# Editing an antibody Fv against a phage tail assembly chaperone-like protein

A helical surface that mixes exposed hydrophobic side chains with charged ones poses a chemical problem: a binder must cover the nonpolar atoms without burying unpaired charges. The target here was a phage tail assembly chaperone-like domain-containing protein from Gammaproteobacteria, and the binder was an antibody Fv. All structures and binding outcomes were computed predictions, untested by experiment.

Target sequence: MTVYQTEEMIVQSKWGDVRYARAILLKQADEMVNIANDKGEDSALFRQYRQSLRDIPQTYDNPDDIIWPAKPTL

Starting design: VH: QVQLVQSGAEVQKPGASVKVSCKASGYPLRLPFINWVRQATGQGLEWMGWMIIKWGITGYAQKFQGRVTLTRNTSISTAYMELTSLRSEDTAVYYCATRGHYGDEYGNYLHYWGQGTLVTVSS VL: DIQLTQSPSSLSASVGDSVTITCRASQGIGNDLAWYQQRPGKVPEVLIYAASSLQSGVPSRFSGSGSGTDFTLTISSLQPEDVATYYCQKEDKPTVTFGQGTRLEIK

A model of the two together, with the target as the first chain:
């Protein structure tokens, strides 16, 4: 059976996918910050990356427009 | 109807690499979260990692970190799993699988499964 | 990481019997648990999600219960086609965890 969805339901579902991806990337960013701090290295790039991820819900109205920040290299 | 079609069986030697493809079709507008799960003969299911195909965002099981790489080609709706430095214990059926239609952000189950790809590692 | 331990590892029962398979989580997971059936030579198929919700098309003789750490799958009035290995599963970002499986045979 084909399930019909409204545009609002589709947009809400896309934000669900965004939140799921963002949560995973935030956990990875936290790990990068912790690793840098444990090594006594500058974590500023990792903290900036993490903040960009935190800001996504406030930066974009349309989930299709999201440009995910580039993951910095350890 | 959602379908996941995988590439054919592979025979490889220890130390080699294998790359299994998983072509997705029939998806609604919402992008699939493709998971990779393997099963050695007579053994249980072992999760390897996942990818969000649209964005190429990945996560890996710690056991496979450094040996598994997930990639995709979005123009043909295909995900790839590459496993390197193969050992005999990597002999298994490899599945791609995705969560059900319009599931919640959390607690999703793997509803659609590919047919499996047997990878045999022998000398 | 959350571990899922199934009991028993295998069982043998007769057509018409009622059987129970358990899954214990190493810490509380609410109702966030699914049950899968994998018949011989087939891919796994979901039976139960959210601990107790029956997937569409699954016979009503399958039921799930539990919350927190202790979960059960019950098959009432066992049928010959129920020969399979059964798995419980929990998603715990970024990981997916499966129980070790319970093999069911018909004697």
């Amino acid at each position: 059976m084909t399930v019909y969805q409204t545009e609002e339901m589709i947009v809400q579902s896309k934000w669900g996918d965004v939140r799921y991806a963002r949560a995973i990337l935030l956990k990875q960013a936290d790990e990068m910050v912790n690793i840098a701090n444990d090594k006594g290295e500058d974590s500023a790039l990792f903290r900036q990356y993490r903040q960009s991820l935190r800001d996504i819900p406030q930066t974009y109205d349309n989930p299709d427009d999201i440009i995910w920040p580039a993951k910095p290299t350890l | 109807q959602v379908q996941l079609v995988q590439s054919g069986a592979e025979v490889q030697k220890p130390g080699a690499s294998v790359k299994v493809s998983c072509k997705a079709s029939g998806y609604p507008l919402r992008l699939p979260f493709i998971n990779w799960v393997r099963q050695a003969t007579g053994q249980g299911l072992e999760w390897m990692g996942w990818m969000i195909i649209k964005w190429g965002i990945t996560g890996y099981a710690q056991k496979f970190q450094g040996r598994v790489t997930l990639t995709r080609n979005t123009s043909i709706s295909t995900a790839y799993m590459e496993l390197t430095s193969l050992r005999s214990e990597d002999t298994a059926v490899y599945y791609c699988a995705t969560r059900g239609h319009y599931g919640d952000e959390y607690g999703n189950y793997l509803h659609y499964w590919g047919q499996g790809t047997l990878v045999t590692v022998s000398s | 990481d959350i571990q899922l331990t199934q009991s028993p590892s295998s069982l043998s029962a007769s057509v018409g019997d009622s059987v129970t398979i358990t899954c214990r989580a190493s810490q509380g997971i609410g109702n966030d648990l699914a049950w899968y059936q994998q018949r011989p030579g087939k891919v796994p198929e979901v039976l139960i999600y959210a601990a107790s919700s029956l997937q569409s098309g699954v016979p009503s003789r399958f039921s799930g219960s539990g919350s927190g750490t202790d979960f059960t799958l019950t098959i009432s009035s066992l049928q010959p086609e129920d020969v399979a290995t059964y798995y419980c599963q929990k998603e715990d970002k970024p990981t997916v965890t499966f129980g070790q499986g319970t093999r069911l045979e018909i004697k």

Binder residues are marked HC (heavy chain) or LC (light chain), and unmarked residues belong to the target. Numbering is sequential along each chain. Each trial was built on, and compared with, the best design so far, called the template.

## 1. HC R30T/G107L

In CDR-H1, HC Arg30 hydrogen-bonded to target Ser13 and formed a salt bridge with Asp17, while HC Gly107 had no stable contact. The predicted grip of the R30T/G107L variant neither tightened nor loosened appreciably, and the template was kept. HC Thr30 lay against Asp17 without either polar bond, and HC Leu107 did not engage the target. The arginine's bonds therefore seemed dispensable in this setting.

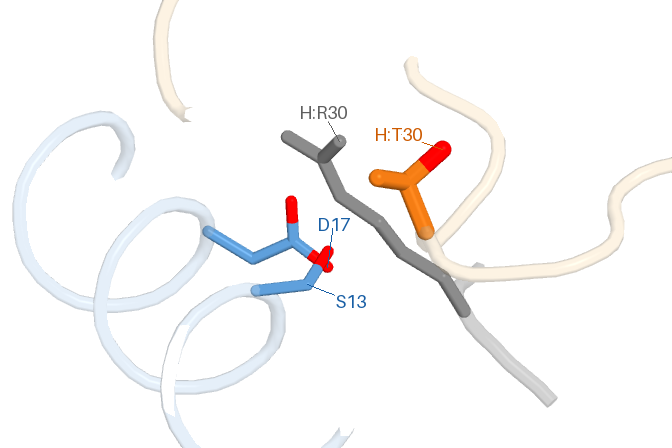
HC R30T beside target Ser13 and Asp17, with the old side chain gray, the new one orange and target residues blue. In every panel, a dashed line is a polar contact in that particular model; some don't hold up in repeat predictions, and the text doesn't count them.

## 2. HC F33Y/Y102W

HC Phe33 rested on target Tyr20, whereas HC Tyr102 in CDR-H3 made no lasting contact. For binding, F33Y/Y102W was predicted to be detrimental. The binder could not be placed reliably. Both edits added bulk, so crowding was plausible, but neither could be singled out.

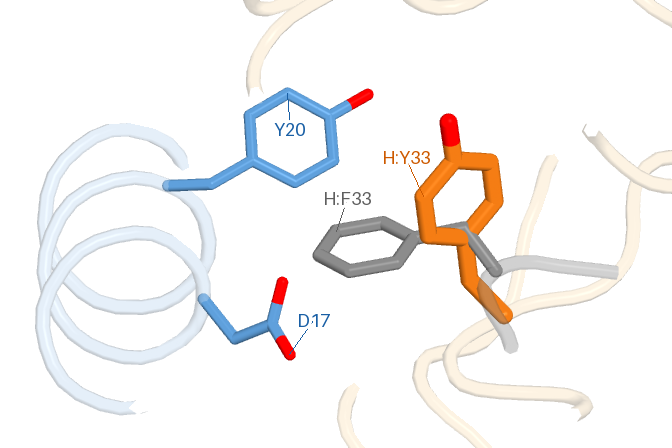
HC F33Y with target Asp17 and Tyr20.

## 3. HC R30S/I57P/Y102N

These edits replaced HC Arg30, the partner of Ser13 and Asp17; HC Ile57, which covered Leu25 and Trp68; and the unengaged HC Tyr102. Modeling suggested that the binder lost affinity, and no dependable complex emerged. Since the arginine had been replaced harmlessly before, distortion of CDR-H2 by proline was a reasonable but unproven suspect.

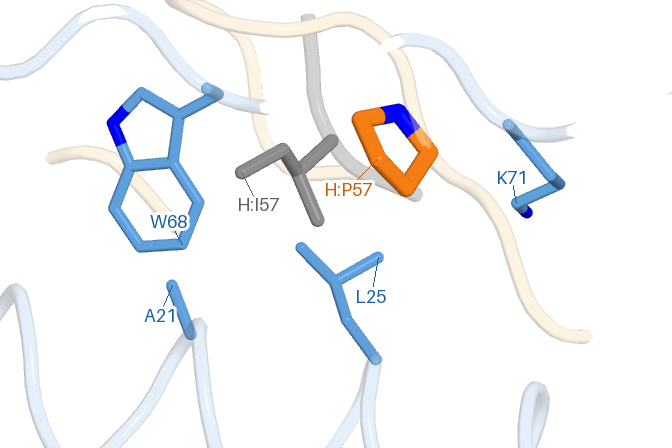
HC I57P near target Ala21, Leu25, Trp68 and Lys71.

## 4. HC F33T

F33T exchanged the HC ring lying on target Tyr20 for a small, branched side chain. The modeled grip stayed about the same, and the edit was not retained. HC Thr33 only grazed Tyr20, and the binder shifted, which may have compensated for the lost aromatic contact.

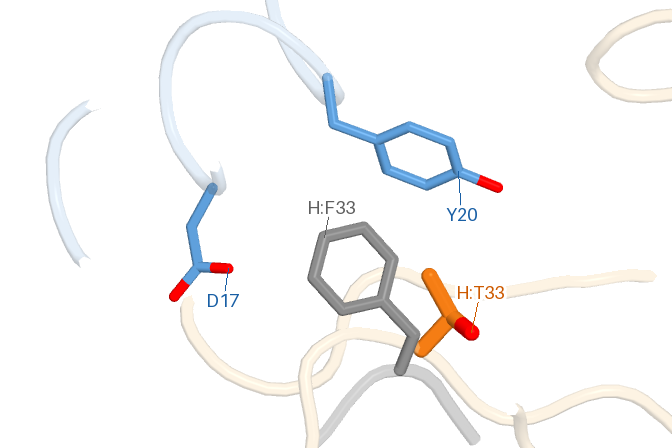
HC F33T beside target Asp17 and Tyr20.

## 5. HC K54G

HC Lys54 in CDR-H2 formed a salt bridge with target Asp64. K54G was computed to be detrimental to binding, and the binder's position became uncertain. Glycine removed the positive charge and freed the backbone next to HC Trp55, and either effect could have been responsible.

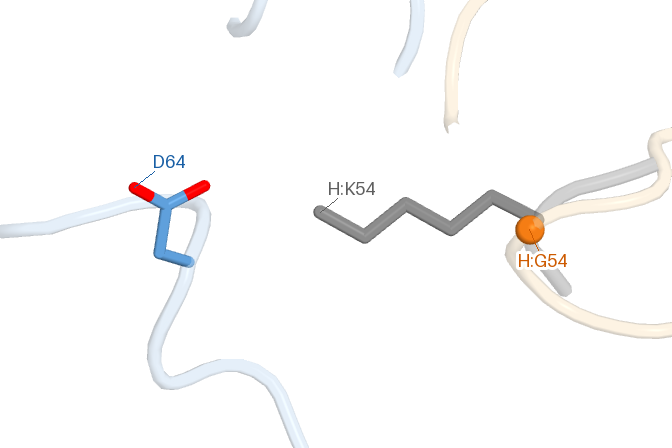
HC K54G with target Asp64.

## 6. HC F33P

Proline replaced HC Phe33, the ring against target Tyr20. Modeling suggested that, upon F33P, the binder lost affinity, with no well-defined binding mode. Because threonine had been tolerated here, proline's constrained backbone and missing amide hydrogen were likelier causes than loss of the ring.

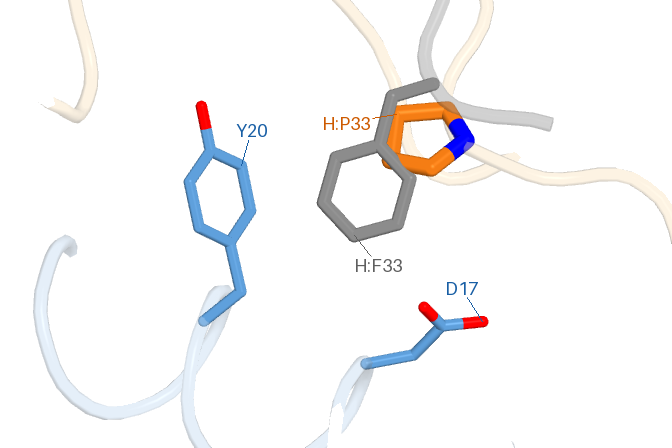
HC F33P near target Asp17 and Tyr20.

## 7. HC L31I/T58S and LC P94W

HC Leu31 and HC Thr58 only brushed Asp17 and Gln28, respectively, while LC Pro94 in CDR-L3 sat against Ile24 and Lys27. The variant's predicted grip loosened, and its contacts could not be assigned. Tryptophan may have been too large for the proline's place, although the two conservative edits could also have contributed.

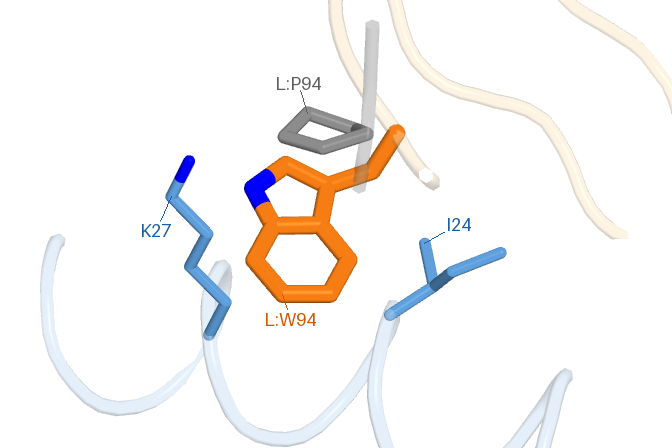
LC P94W with target Ile24 and Lys27.

## 8. HC I52L

HC Ile52, which touched target Ala21, was changed to its isomer leucine. For predicted binding, I52L was detrimental, and no trustworthy placement was found. With size and hydrophobicity nearly unchanged, the result suggested that the close approach to this alanine depended on where the side chain branched.

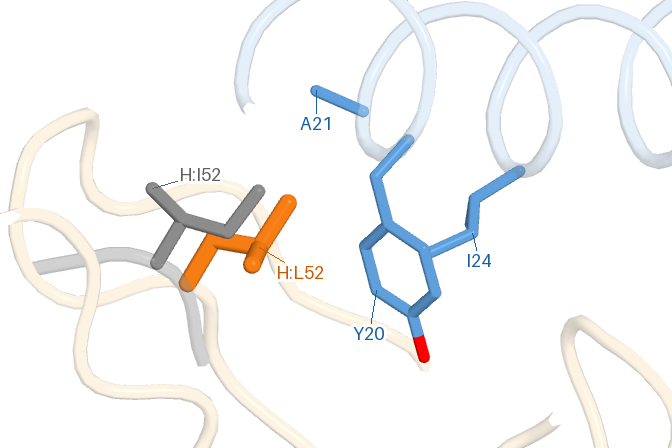
HC I52L beside target Tyr20, Ala21 and Ile24.

## 9. HC I57L and LC K93F

HC Ile57 contacted Leu25 and Trp68, and LC Lys93 lay along Tyr20 and Ile24. Modeling suggested that, upon both edits, the binder gained affinity, and this variant became the template. The binder shifted, both new residues kept their predecessors' partners, and LC Phe93 added a backbone hydrogen bond to Lys27. That bond, removal of a positive charge near Lys27, or a better leucine fit could each have helped.

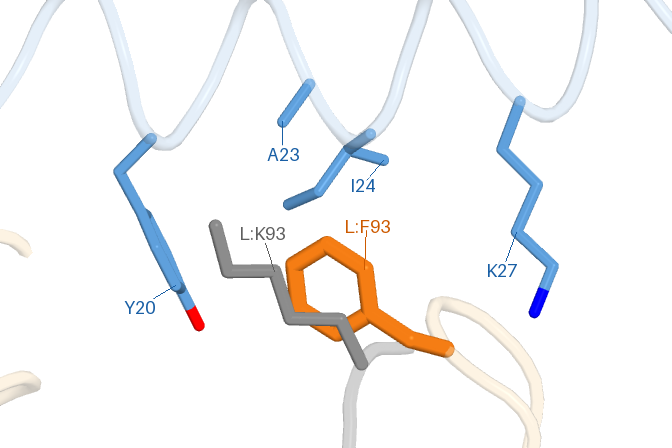
LC K93F with target Tyr20, Ala23, Ile24 and Lys27.

## 10. HC W55I/L57W/Y102D

HC Trp55 spanned Asp17, Val18, Ala21 and Trp68, HC Leu57 met Leu25 and Trp68, and HC Tyr102 had no regular partner. The computed grip of the W55I/L57W/Y102D variant loosened sharply, leaving no credible complex. Relocating the large indole probably spoiled the hydrophobic fit, though the added charge was not tested separately.

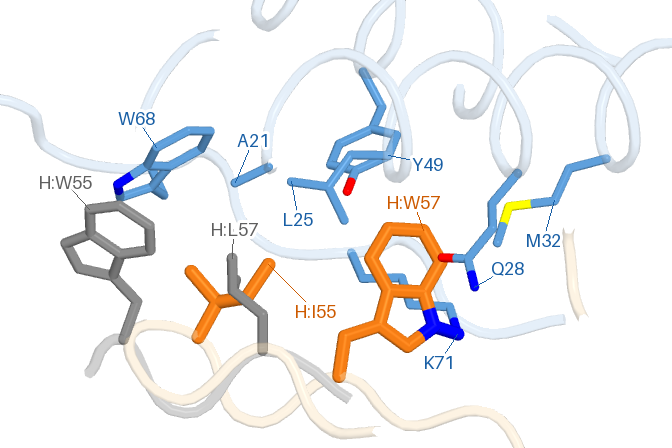
HC W55I/L57W among target residues including Ala21, Leu25, Gln28 and Trp68.

## 11. LC F93D

LC Phe93 leaned on Tyr20 and Ile24 and made a backbone hydrogen bond to Lys27. For binding, F93D was predicted to be beneficial, and it was carried forward. LC Asp93 traded those contacts for a hydrogen bond to Tyr20, and LC Pro94 lost touch with Lys27. A polar partner for the tyrosine apparently outweighed the nonpolar contact given up.

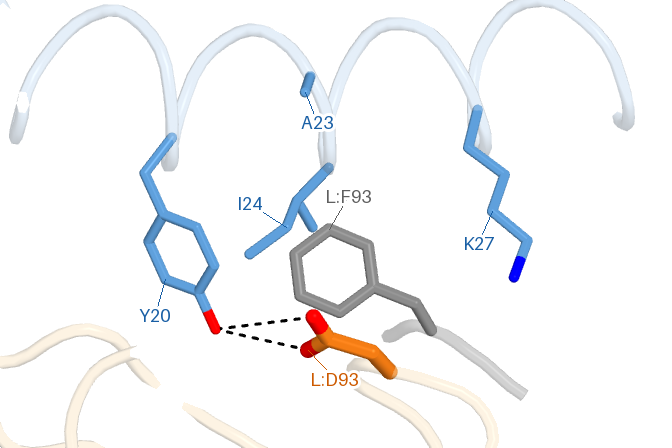
LC F93D near target Tyr20, Ala23, Ile24 and Lys27.

## 12. HC P28G/D104G and LC D93N

Neither HC Pro28 nor HC Asp104 contacted the target consistently, while LC Asp93 hydrogen-bonded to Tyr20. Modeling suggested that the binder gained affinity, and all three edits entered the template. LC Asn93 kept the Tyr20 bond and regained the Ile24 contact and the backbone bond to Lys27, although HC Arg99 lost a hydrogen bond to Tyr20. Asparagine seemed to combine the advantages of aspartate and phenylalanine, but the glycines may also have helped indirectly.

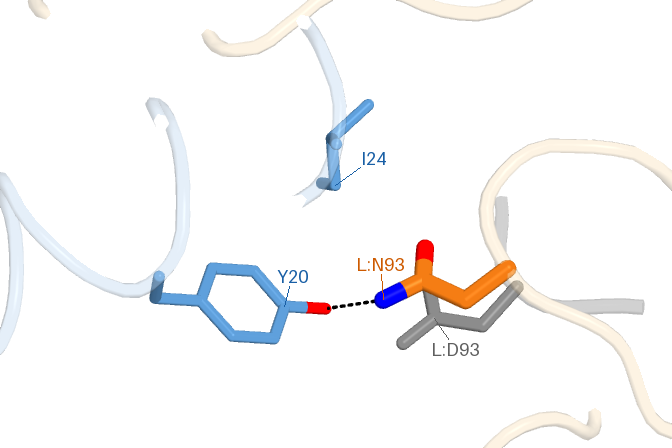
LC D93N with target Tyr20 and Ile24.

## 13. HC L31N and LC P94G

In this template, HC Leu31 pressed against Asp17 and LC Pro94 against Ile24. The variant's predicted grip loosened. Both replacements made only glancing contact, and LC Asn93 lost both hydrogen bonds, while HC Thr58 lost its backbone bond to Lys71. New Tyr20 bonds from HC Arg99 and LC Glu91, and contact between HC Tyr106 and Asp17, apparently did not compensate.

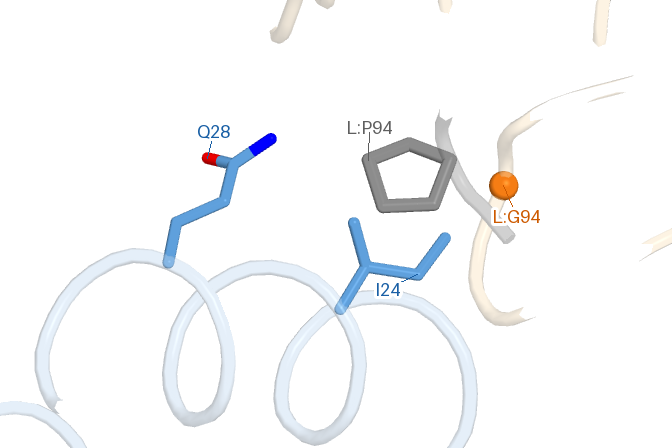
LC P94G beside target Ile24 and Gln28.

## 14. HC R99F and LC P94G

HC Arg99 scarcely reached Tyr20, and LC Pro94 covered Ile24. The pair of edits was strongly detrimental to modeled binding. Both new residues only skimmed those partners. LC Asn93 again lost its hydrogen bonds, merely resting on Lys27, although HC Lys54 regained its salt bridge to Asp64. Glycine may have slackened CDR-L3, but the contacts did not explain the larger loss.

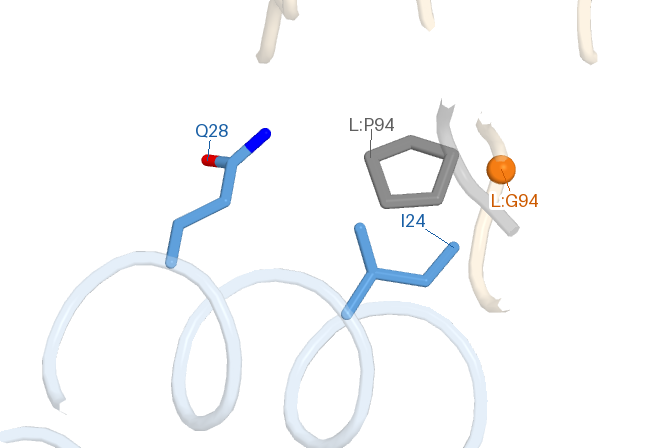
LC P94G with target Ile24 and Gln28.

## 15. HC F33P and LC N93F

HC Phe33 now contacted Tyr20 and Ile24, while LC Asn93 engaged both of these and Lys27. Modeling suggested a large loss of affinity, and the complex was poorly defined. The proline had already been unfavorable alone, and removing the amide that could bond to Tyr20 probably added to the cost.

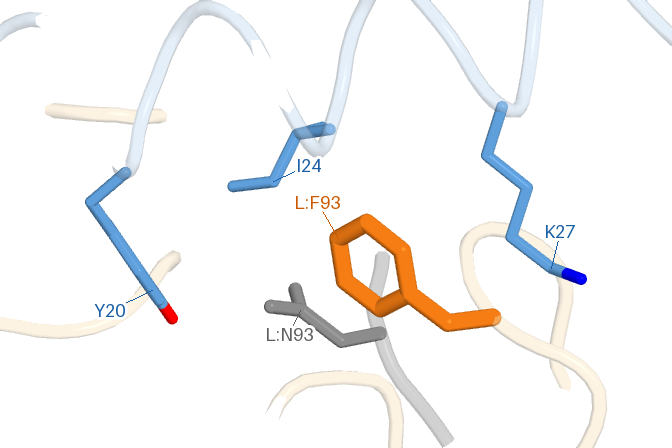
LC N93F near target Tyr20, Ile24 and Lys27.

## 16. HC L31N and LC N93F

HC Leu31 lay on Asp17, and LC Asn93 touched Ile24 and bonded to Tyr20 and Lys27. The variant's computed grip loosened greatly. LC Phe93 covered Ala23, Ile24 and Lys27 and kept the backbone bond, but both it and HC Tyr106 lost Tyr20, and HC Asn31 hardly met Asp17. Weaker engagement of those two target residues seemingly outweighed the restored contacts of HC Leu29 with Ile10 and HC Lys54 with Asp64.

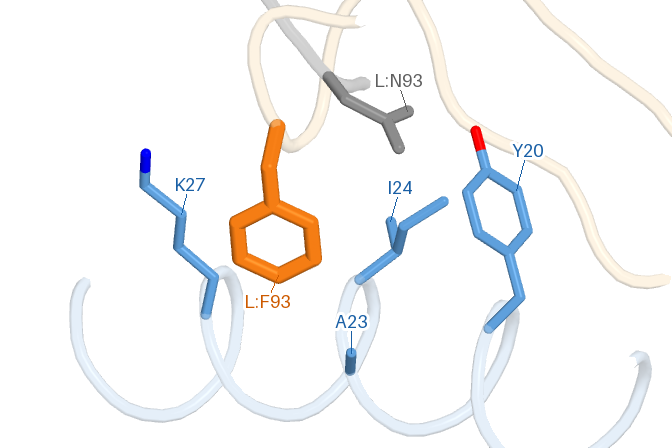
LC N93F with target Tyr20, Ala23, Ile24 and Lys27.

## 17. HC H101K and LC P94G

HC His101 had no persistent contact, and LC Pro94 sat on Ile24. For binding, these edits were predicted to be detrimental. HC Lys101 only brushed Asp17, as LC Gly94 did Ile24, and LC Asn93 exchanged its hydrogen bonds for simple contact with Lys27. Those bonds vanished in every P94G variant, suggesting that proline positioned its neighbor, although the edit was never made alone.

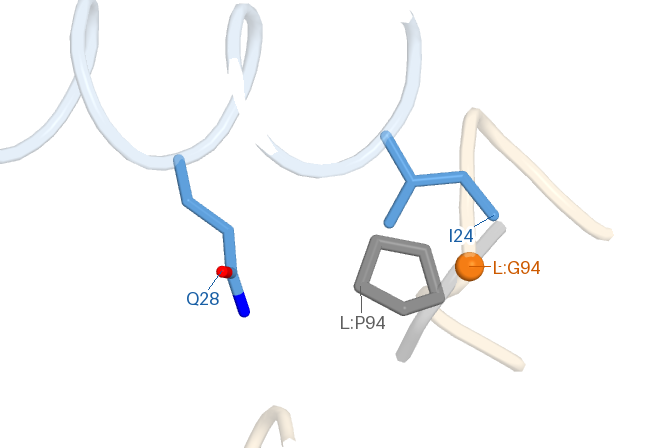
LC P94G near target Ile24 and Gln28.

## 18. HC I52N and LC N93Y

HC Ile52 met Ala21, and LC Asn93 engaged Tyr20, Ile24 and Lys27. Modeling suggested that the binder lost much of its affinity, and no reliable arrangement remained. A polar amide facing alanine and a bulky ring in CDR-L3 were both plausible causes.

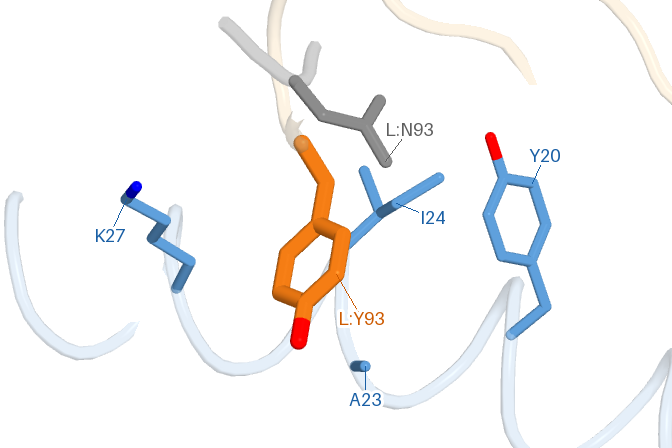
LC N93Y beside target Tyr20, Ala23, Ile24 and Lys27.

## The final design and what the target wants

The best design came from trial 12 and carried HC P28G/I57L/D104G and LC K93N relative to the start. Its predicted binding was far better than that of the starting design, and its interface was modeled with moderate confidence.

Final design: VH: QVQLVQSGAEVQKPGASVKVSCKASGYGLRLPFINWVRQATGQGLEWMGWMIIKWGLTGYAQKFQGRVTLTRNTSISTAYMELTSLRSEDTAVYYCATRGHYGGEYGNYLHYWGQGTLVTVSS VL: DIQLTQSPSSLSASVGDSVTITCRASQGIGNDLAWYQQRPGKVPEVLIYAASSLQSGVPSRFSGSGSGTDFTLTISSLQPEDVATYYCQKEDNPTVTFGQGTRLEIK

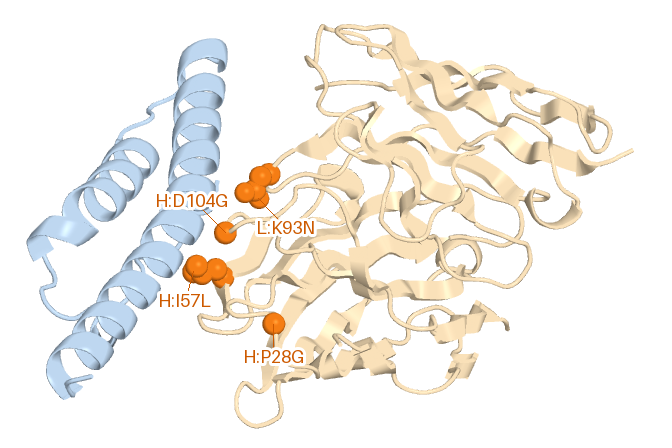
The final complex, with the target pale blue, the binder pale orange and side chains that differ from the start as orange spheres.

The predictions favored closely fitted hydrophobic side chains in CDR-H2: HC Trp50 on Ile24, β-branched HC Ile52 on Ala21, HC Trp55 across Asp17, Val18, Ala21 and Trp68, and aliphatic HC Leu57 on Leu25 and Trp68. At LC position 93 they favored a small polar residue able to hydrogen-bond to Tyr20, asparagine in the best design, with rigid LC Pro94 beside it on Ile24.

Around this core, HC Leu31 contacted Asp17, and HC Phe33 and HC Tyr106 contacted Tyr20. Polar links joined HC Arg30 to Ser13 and Asp17, HC Thr58 to Lys71, and LC Asp92 to Lys27. HC positions 30 and 33 each tolerated threonine in the starting design.

Among single edits, the predictions disfavored HC F33P, HC I52L and HC K54G. With less certainty, because the edits came in combinations, they also argued against replacing HC Leu31, HC Trp55 or LC Pro94, putting proline or tryptophan at HC position 57, or exchanging LC Asn93 for an aromatic residue.